# Shaping a nanobody against a RelE/ParE family toxin

The target is a RelE/ParE family toxin from a type II toxin-antitoxin system of Empedobacter. The site is a largely helical surface beside a strand, mixing hydrophobic and charged side chains.

Target sequence: MRLEFLPKLPQDIEQAISYYSNFSTSAAKSYLTELTKVLEALEINPFYQVKYRNLRAKPFKSFPYLVLFETNEEEKTVFIYAVFNTHRNPTKYPK

Starting nanobody: QVQLVESGGGLVQAGGSLRLSCAASGIIFSDYTIGWYRQAPGKERELVAGIIIRFGLTYYADSVKGRFTISRDNAKNTVYLQMNSLKPEDTAVYYCAANDLYDPEEEYWGQGTQVTVSS

This is the structural model for those sequences.
């Protein structure tokens, strides 16, 4: 399936990269590596359990982040909405 | 063998523009994140902007947001940094770096290109 990135997603990535870069460039690189693995998994199989309304989530393995997305099977597209920190507010899903 | 070649640096007046290029060879372009970093004298190297080549996803440091734009040309294995509204504090050596998305220990750096912004 094809990925489409909503405008919030680049902003979320920038915030995470800024945060981890303050600790080390190695941490920022590892974040980007795991983000890429998550996005690739969604290209192959995005049919994860719906968490809230039409939104699905895929957590990172090594970082306290998850990707929020929605599938559209007619368009064969996955809309990637956000990536946000699960430790700050795990109930804060976009509506 | 992997090579990253930066070009496009130079001297420009404040408020001016420059376009940097990073031509990559010897890699599978889509397997990498390409980033621009800069280092001013006496300062640590800092991230300026980056792009996840496979997805075209871009990210920027706060200090350059709205002024700099990173882009790619996959046919030329080249990443660009369009720098607009340049300020004297943007003066630095600019480096491109390629980081393997599947092996975070695999990293390549260019030799750098000088950008000097005069008042």
């Amino acid at each position: 399936m094809r990925l489409e990135f909503l405008p919030k997603l680049p902003q979320d990535i920038e915030q995470a990269i800024s945060y981890y870069s303050n600790f080390s460039t190695s941490a920022a690189k590892s974040y980007l590596t795991e983000l890429t693995k998550v996005l690739e998994a969604l290209e192959i199989n995005p049919f994860y359990q719906v968490k809230y309304r039409n939104l699905r989530a895929k957590p990172f393995k090594s970082f306290p982040y998850l990707v929020l997305f929605e599938t559209n099977e007619e368009e064969k597209t996955v809309f990637i909405y956000a990536v946000f920190n699960t430790h700050r507010n795990p109930t804060k899903y976009p509506k | 063998q992997v090579q990253l070649v930066e070009s496009g640096g130079g001297l420009v007046q404040a408020g001016g523009s420059l376009r940097l290029s990073c031509a990559a060879s010897g890699i599978i372009f889509s397997d990498y994140t390409i980033g621009w970093y800069r280092q001013a004298p006496g300062k640590e190297r800092e991230l300026v902007a980056g792009i996840i080549i496979r997805f075209g996803l871009t990210y920027y440091a706060d200090s350059v947001k709205g002024r700099f734009t990173i882009s790619r040309d996959n046919a030329k294995n080249t990443v660009y940094l369009q720098m607009n509204s340049l300020k004297p504090e943007d003066t630095a050596v600019y480096y491109c770096a390629a980081n393997d998305l599947y092996d975070p220990e695999e990293e390549y750096w260019g030799q750098g290109t000088q950008v000097t912004v005069s008042s």

All structures and binding effects here are computed predictions, not measurements. Numbering runs sequentially along each chain, without an antibody scheme. Each trial changes the best binder so far, called the reference.

## 1. T33→L/L57→K

Binder T33 grazes target L32, while binder L57 rests on target F5, L9 and I13. Is T33→L/L57→K predicted to be better, worse or tied?

Far worse, with no reliable binding pose. Burying lysine's charge in a hydrophobic patch may be responsible, though the changes are not tested separately.

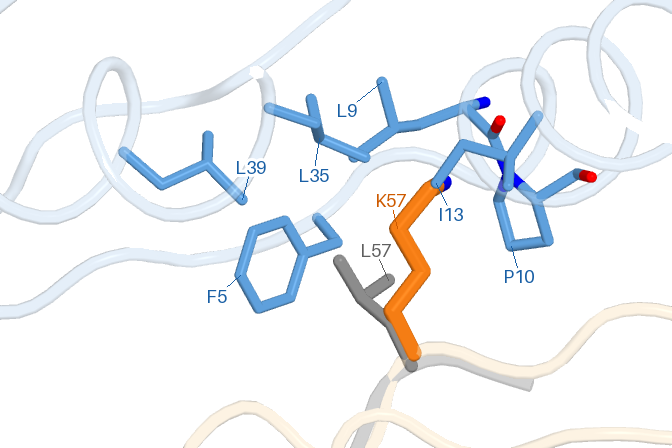
L57→K overlaid on the reference pose, with the old side chain gray, the new one orange and target residues, including F5, L9 and I13, blue. Each close-up shows one of several predicted models, with close polar atoms joined by dashes; only those that persist from model to model count as bonds in the text.

## 2. D100→F/P104→G

In CDR3, D100 and P104 skim target T33, the proline also brushing target K29. Were the binder to carry D100→F/P104→G, how would it fare?

Likely on par with the reference, which stays. The new residues remain just as peripheral, suggesting that neither position contributes much.

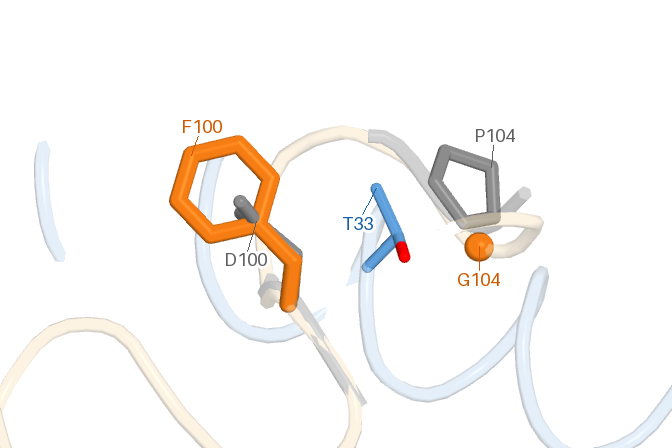
D100→F/P104→G beside target T33.

## 3. R54→K/F55→W/N99→L/Y102→H

Binder R54 forms salt bridges with target E40 and E43, and neighboring F55 lies against both, plus target L3, F5, T36 and L39. Binder N99 meets target K29, and binder Y102 hydrogen-bonds to target E40. If built, would this variant be expected to beat the reference?

Most likely, yes, and it becomes the reference. Both salt bridges and the hydrogen bond persist, while W55 keeps phenylalanine's contacts and adds a hydrogen bond to target E43. Binder Y37 reaches target T25, and binder L57 and Y59 leave target I13. Tryptophan's broad ring and NH plausibly suit a greasy patch with an acidic rim, but no change can claim the gain alone.

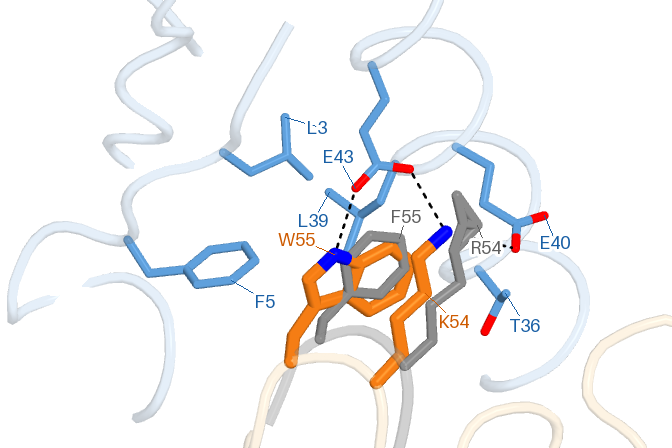
R54→K/F55→W near target F5, L39, E40 and E43.

## 4. I52→L/Y59→F

Binder I52 touches target L32, and binder Y59 covers target E14, I17 and L32. Is I52→L/Y59→F predicted to harm binding?

No, it is about neutral, and the reference stays. L52 only brushes target L32, L35 and T36, while F59 keeps tyrosine's contacts, suggesting that the hydroxyl is dispensable.

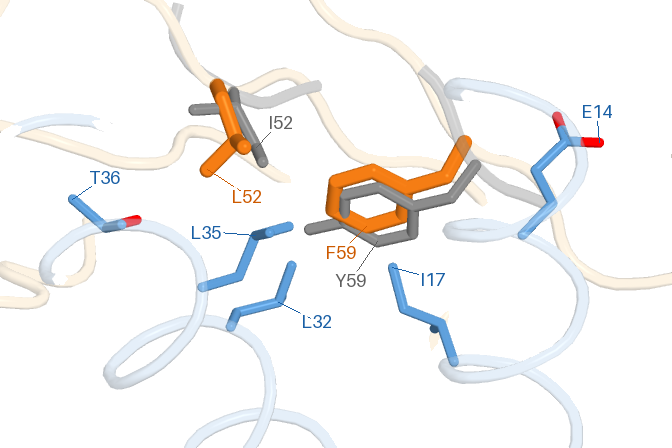
I52→L/Y59→F against target E14, I17 and L32.

## 5. K54→G/Y59→A/L99→F/L101→D

Binder K54 pairs with target E40 and E43, and binder Y59 spans target E14, I17 and L32. Binder L99 and L101 meet target K29 and T36, respectively. Do these changes predict better, worse or equal binding?

Far worse. G54 loses the salt bridges and A59 loses target L32, while F99 and D101 keep their partners. Removing a positive charge and adding a negative one probably also suits this acidic region poorly.

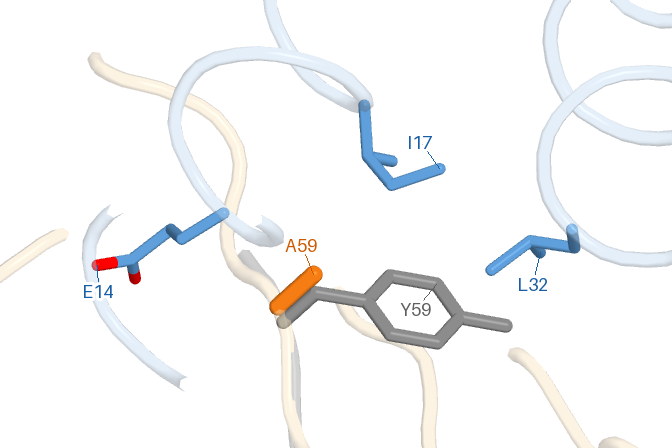
Y59→A facing target E14, I17 and L32.

## 6. I52→L/W55→L/L57→I/L99→I

Binder W55 reaches from the target's strand to its helix, beside binder L57 on target F5, L9 and P10. Binder I52 and L99 touch target L32 and K29. With all four replaced, how would the binder fare?

Likely worse than the reference. L55 retains only target F5, and I57 trades target L9 and P10 for I13. L52 and I99 keep their partners, so the missing ring is the leading suspect.

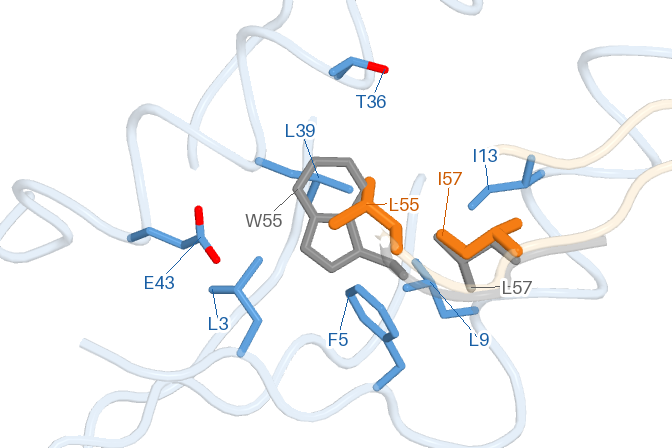
W55→L/L57→I near target F5, L9, I13 and L39.

## 7. K54→Y/W55→N/Y59→F/H102→R

Binder K54, W55 and H102 surround target E40, while binder Y59 lies over target E14, I17 and L32. Would this variant be expected to outdo the reference?

Probably not; it falls far short, and no dependable pose emerges. Since F59 is tolerated in trial 4, the damage probably comes from the other changes, which remove both the bridging lysine and the broad tryptophan.

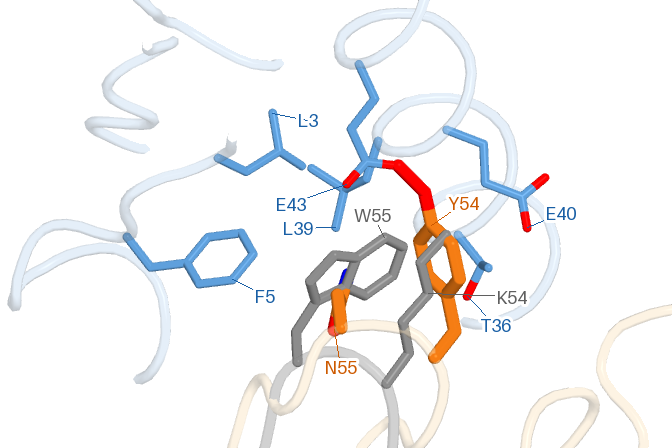
K54→Y/W55→N with target F5, L39, E40 and E43.

## 8. T33→V/W55→Y/L57→F/P104→R

Binder W55 and L57 cover the patch around target F5. Binder T33 grazes target L32, and binder P104 rests on target T33. Are these changes predicted to be deleterious?

Yes. Y55 still hydrogen-bonds to target E43 but loses target T36 and E40, and F57 exchanges target L9 for I13. Contacts at binder positions 33 and 104 persist. Aromatic character alone seems unable to replace the original fit.

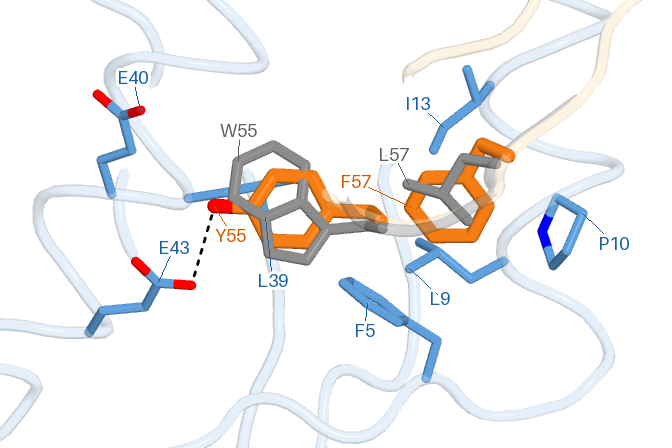
W55→Y/L57→F among target F5, L9, I13, E40 and E43.

## 9. T33→A/T58→A

Binder T33 and T58 make only glancing contact with target L32 and P10, respectively. Is the prediction for T33→A/T58→A better, worse or a tie?

Better, and both alanines join the reference. Neither touches the target consistently, and binder Y37 loses target T25. The contacts do not explain this gain.

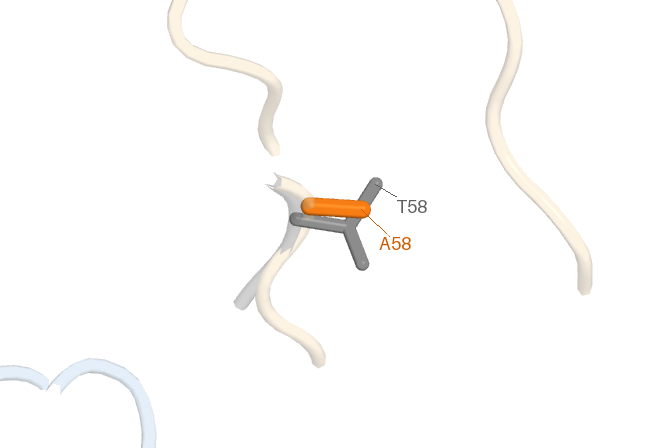
T58→A, with no target residue near enough to draw.

## 10. W55→T/L57→G/Y59→Q/L99→F

Binder W55, L57 and Y59 cover hydrophobic target residues including F5, L9, I17 and L39, while binder L99 meets target K29. How would a binder carrying these changes compare?

Likely far worse than the reference. It cannot be placed on the target with confidence, plausibly because CDR2 gives up so much nonpolar surface.

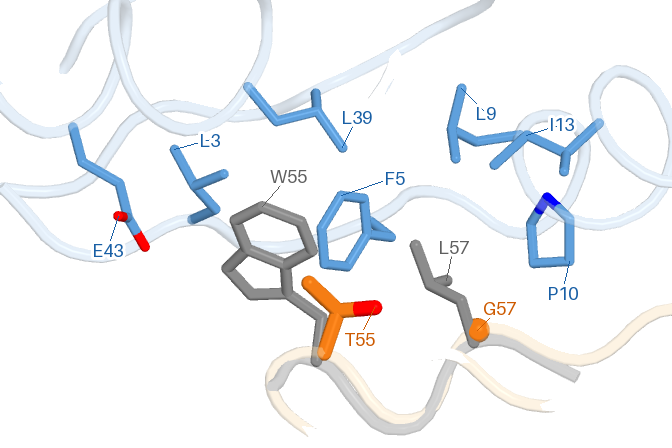
W55→T/L57→G overlaid on the reference pose, near target F5, L9 and L39.

## 11. W55→L/Y59→L/L99→T/E107→D

Binder W55 spreads across the patch around target L39, and binder Y59 reaches target E14, I17 and L32. Binder L99 contacts target K29, which binder E107 only skims. Is this variant expected to bind better?

No; it falls far short. L55 keeps only target F5 and L39, L59 shifts to target P10, I13 and E14, and T99 scarcely reaches target K29. Binder H102 also loses target E40. D107 gains a salt bridge to target K29, apparently too little to offset the lost packing.

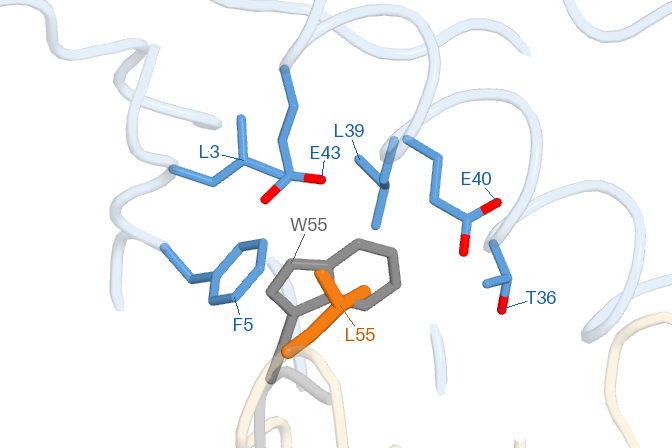
W55→L beside target L3, F5, L39 and E43.

## 12. I52→V/L57→A/Y59→F/L101→K

Binder I52, Y59 and L101 converge on target L32, while binder L57 sits against target F5 and L9. Do these changes hurt predicted binding?

Yes, greatly. A57 loses target L9 and V52 only grazes target L32, although F59 adds target I13. K101 leaves target L32 and pairs with target E40, but binder K54 loses that pairing. The design seems to sacrifice hydrophobic packing merely to relocate a salt bridge.

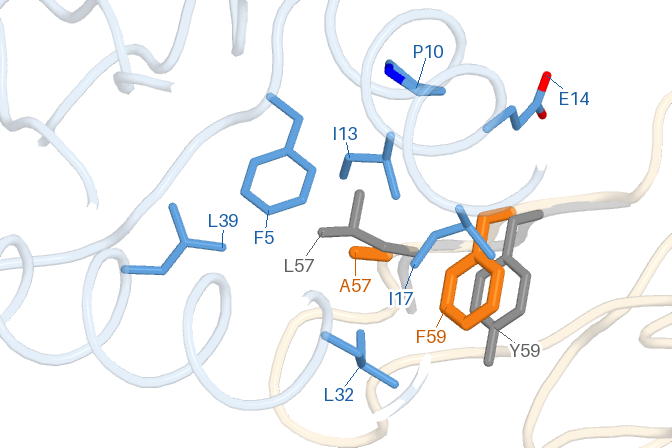
L57→A/Y59→F near target F5, I13, I17 and L32.

## 13. I52→M/Y59→D/L99→Y/L101→I

Binder I52, Y59 and L101 share target L32, with the tyrosine also on target E14 and I17. Binder L99 touches target K29. Is this variant modelled as better, worse or even?

Far worse. D59 loses target L32, which M52 only brushes. Y99 keeps its partner, and I101 adds a backbone hydrogen bond to target T33. Replacing a ring with an acid beside target E14 probably adds repulsion to lost packing.

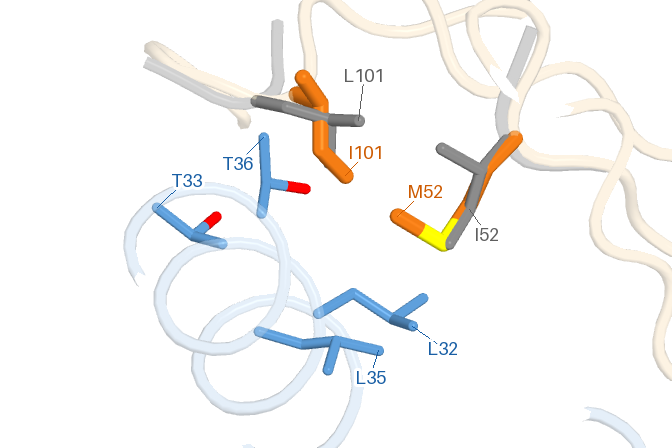
I52→M/L101→I beside target L32, T33, L35 and T36.

## 14. K54→R/Y59→S/L99→R/P104→V

Binder K54 bridges target E40 and E43, binder Y59 covers target E14, I17 and L32, and binder L99 and P104 lie by target K29. How would the binder fare with these replacements?

Likely far worse. R54 preserves the bridges and V104 settles against target K29 and T33, but S59 retains only target E14, and R99 brings positive charge close to target K29. Lost packing and repulsion may both contribute.

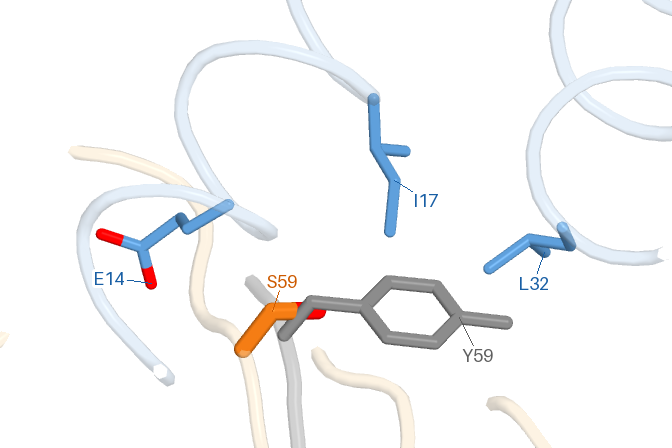
Y59→S facing target E14, I17 and L32.

## 15. D31→T/I52→M

Binder D31 has no lasting target contact, and binder I52 touches target L32. If built, would D31→T/I52→M be expected to beat the reference?

Probably not; they would be about even, so the reference stays. T31 remains uninvolved, while M52 holds target L32 and adds target L35. Position 52 seems to accept several similarly sized hydrophobic residues.

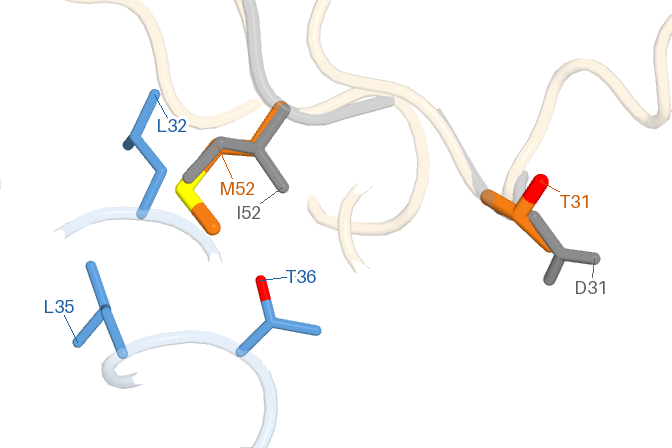
D31→T/I52→M with target L32, L35 and T36.

## 16. L99→Y/L101→I

Binder L99 leans on target K29, and binder L101 on target L32 and T36. Is L99→Y/L101→I predicted to weaken binding?

Yes. Y99 picks up target L32, while I101 loses it and gains a backbone hydrogen bond to target T33. Binder Y60 loses its backbone hydrogen bond to target E14, suggesting that the new shapes shift how the binder sits.

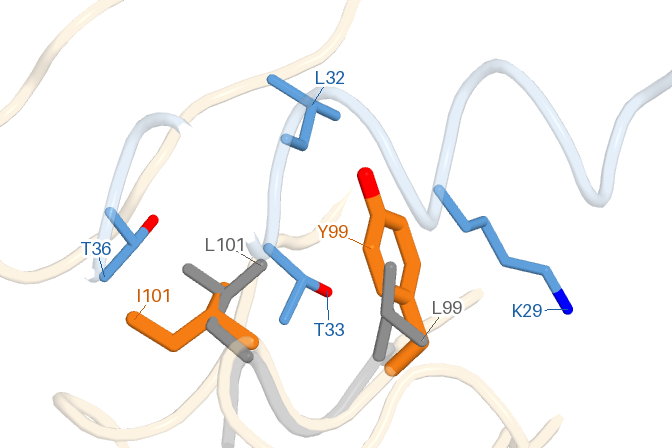
L99→Y/L101→I against target K29, L32, T33 and T36.

## 17. L57→V/L101→I

Binder L57 contacts target F5 and L9, and binder L101 contacts target L32 and T36. Is L57→V/L101→I predicted to win, lose or tie?

It loses. V57 swaps target L9 for P10 and I13, and I101 adds a backbone hydrogen bond to target T36. Binder W55 parts from target L3 and E43, so side chains that branch nearer the backbone may unsettle the tryptophan's fit.

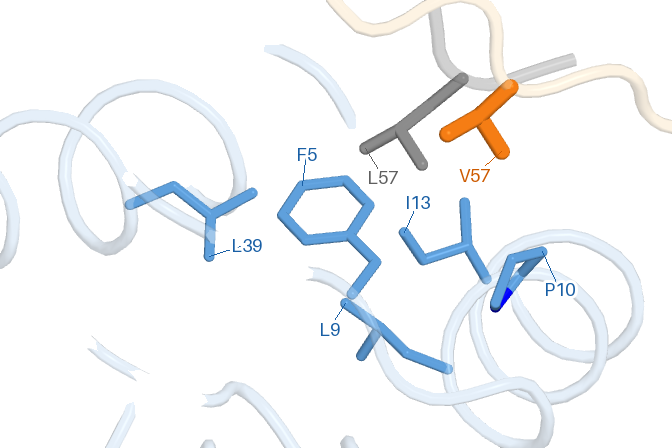
L57→V near target F5, L9, P10 and I13.

## What the target wants

The best design comes from trial 9 and carries T33→A/R54→K/F55→W/T58→A/N99→L/Y102→H. It is predicted to be far better than the start, with a confidently modelled interface.

Final nanobody: QVQLVESGGGLVQAGGSLRLSCAASGIIFSDYAIGWYRQAPGKERELVAGIIIKWGLAYYADSVKGRFTISRDNAKNTVYLQMNSLKPEDTAVYYCAALDLHDPEEEYWGQGTQVTVSS

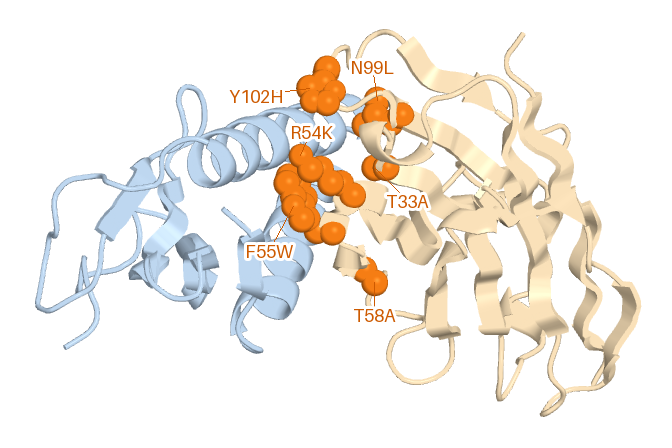
The final complex, with the target pale blue, the binder pale orange and side chains that differ from the start as orange spheres.

The predictions favor a hydrophobic CDR2 core: tryptophan at 55 across target L3, F5, T36 and L39, hydrogen-bonded to target E43; leucine at 57 on target F5 and L9; and an aromatic ring at 59 over target I17 and L32. Binder position 52 tolerates isoleucine, leucine or methionine. Leucines are favored at binder positions 99 and 101, as are alanines at 33 and 58 together.

Around this core, binder K54 pairs with target E40 and E43, binder H102 hydrogen-bonds to target E40, and binder K65 and the Y60 backbone hold target E14.

Because the changes come in groups, these preferences are inferences. The predictions argue against shrinking binder positions 55, 57 or 59, charging the hydrophobic contacts, placing like charges beside target E14 or K29, and giving up packing for an extra polar bond.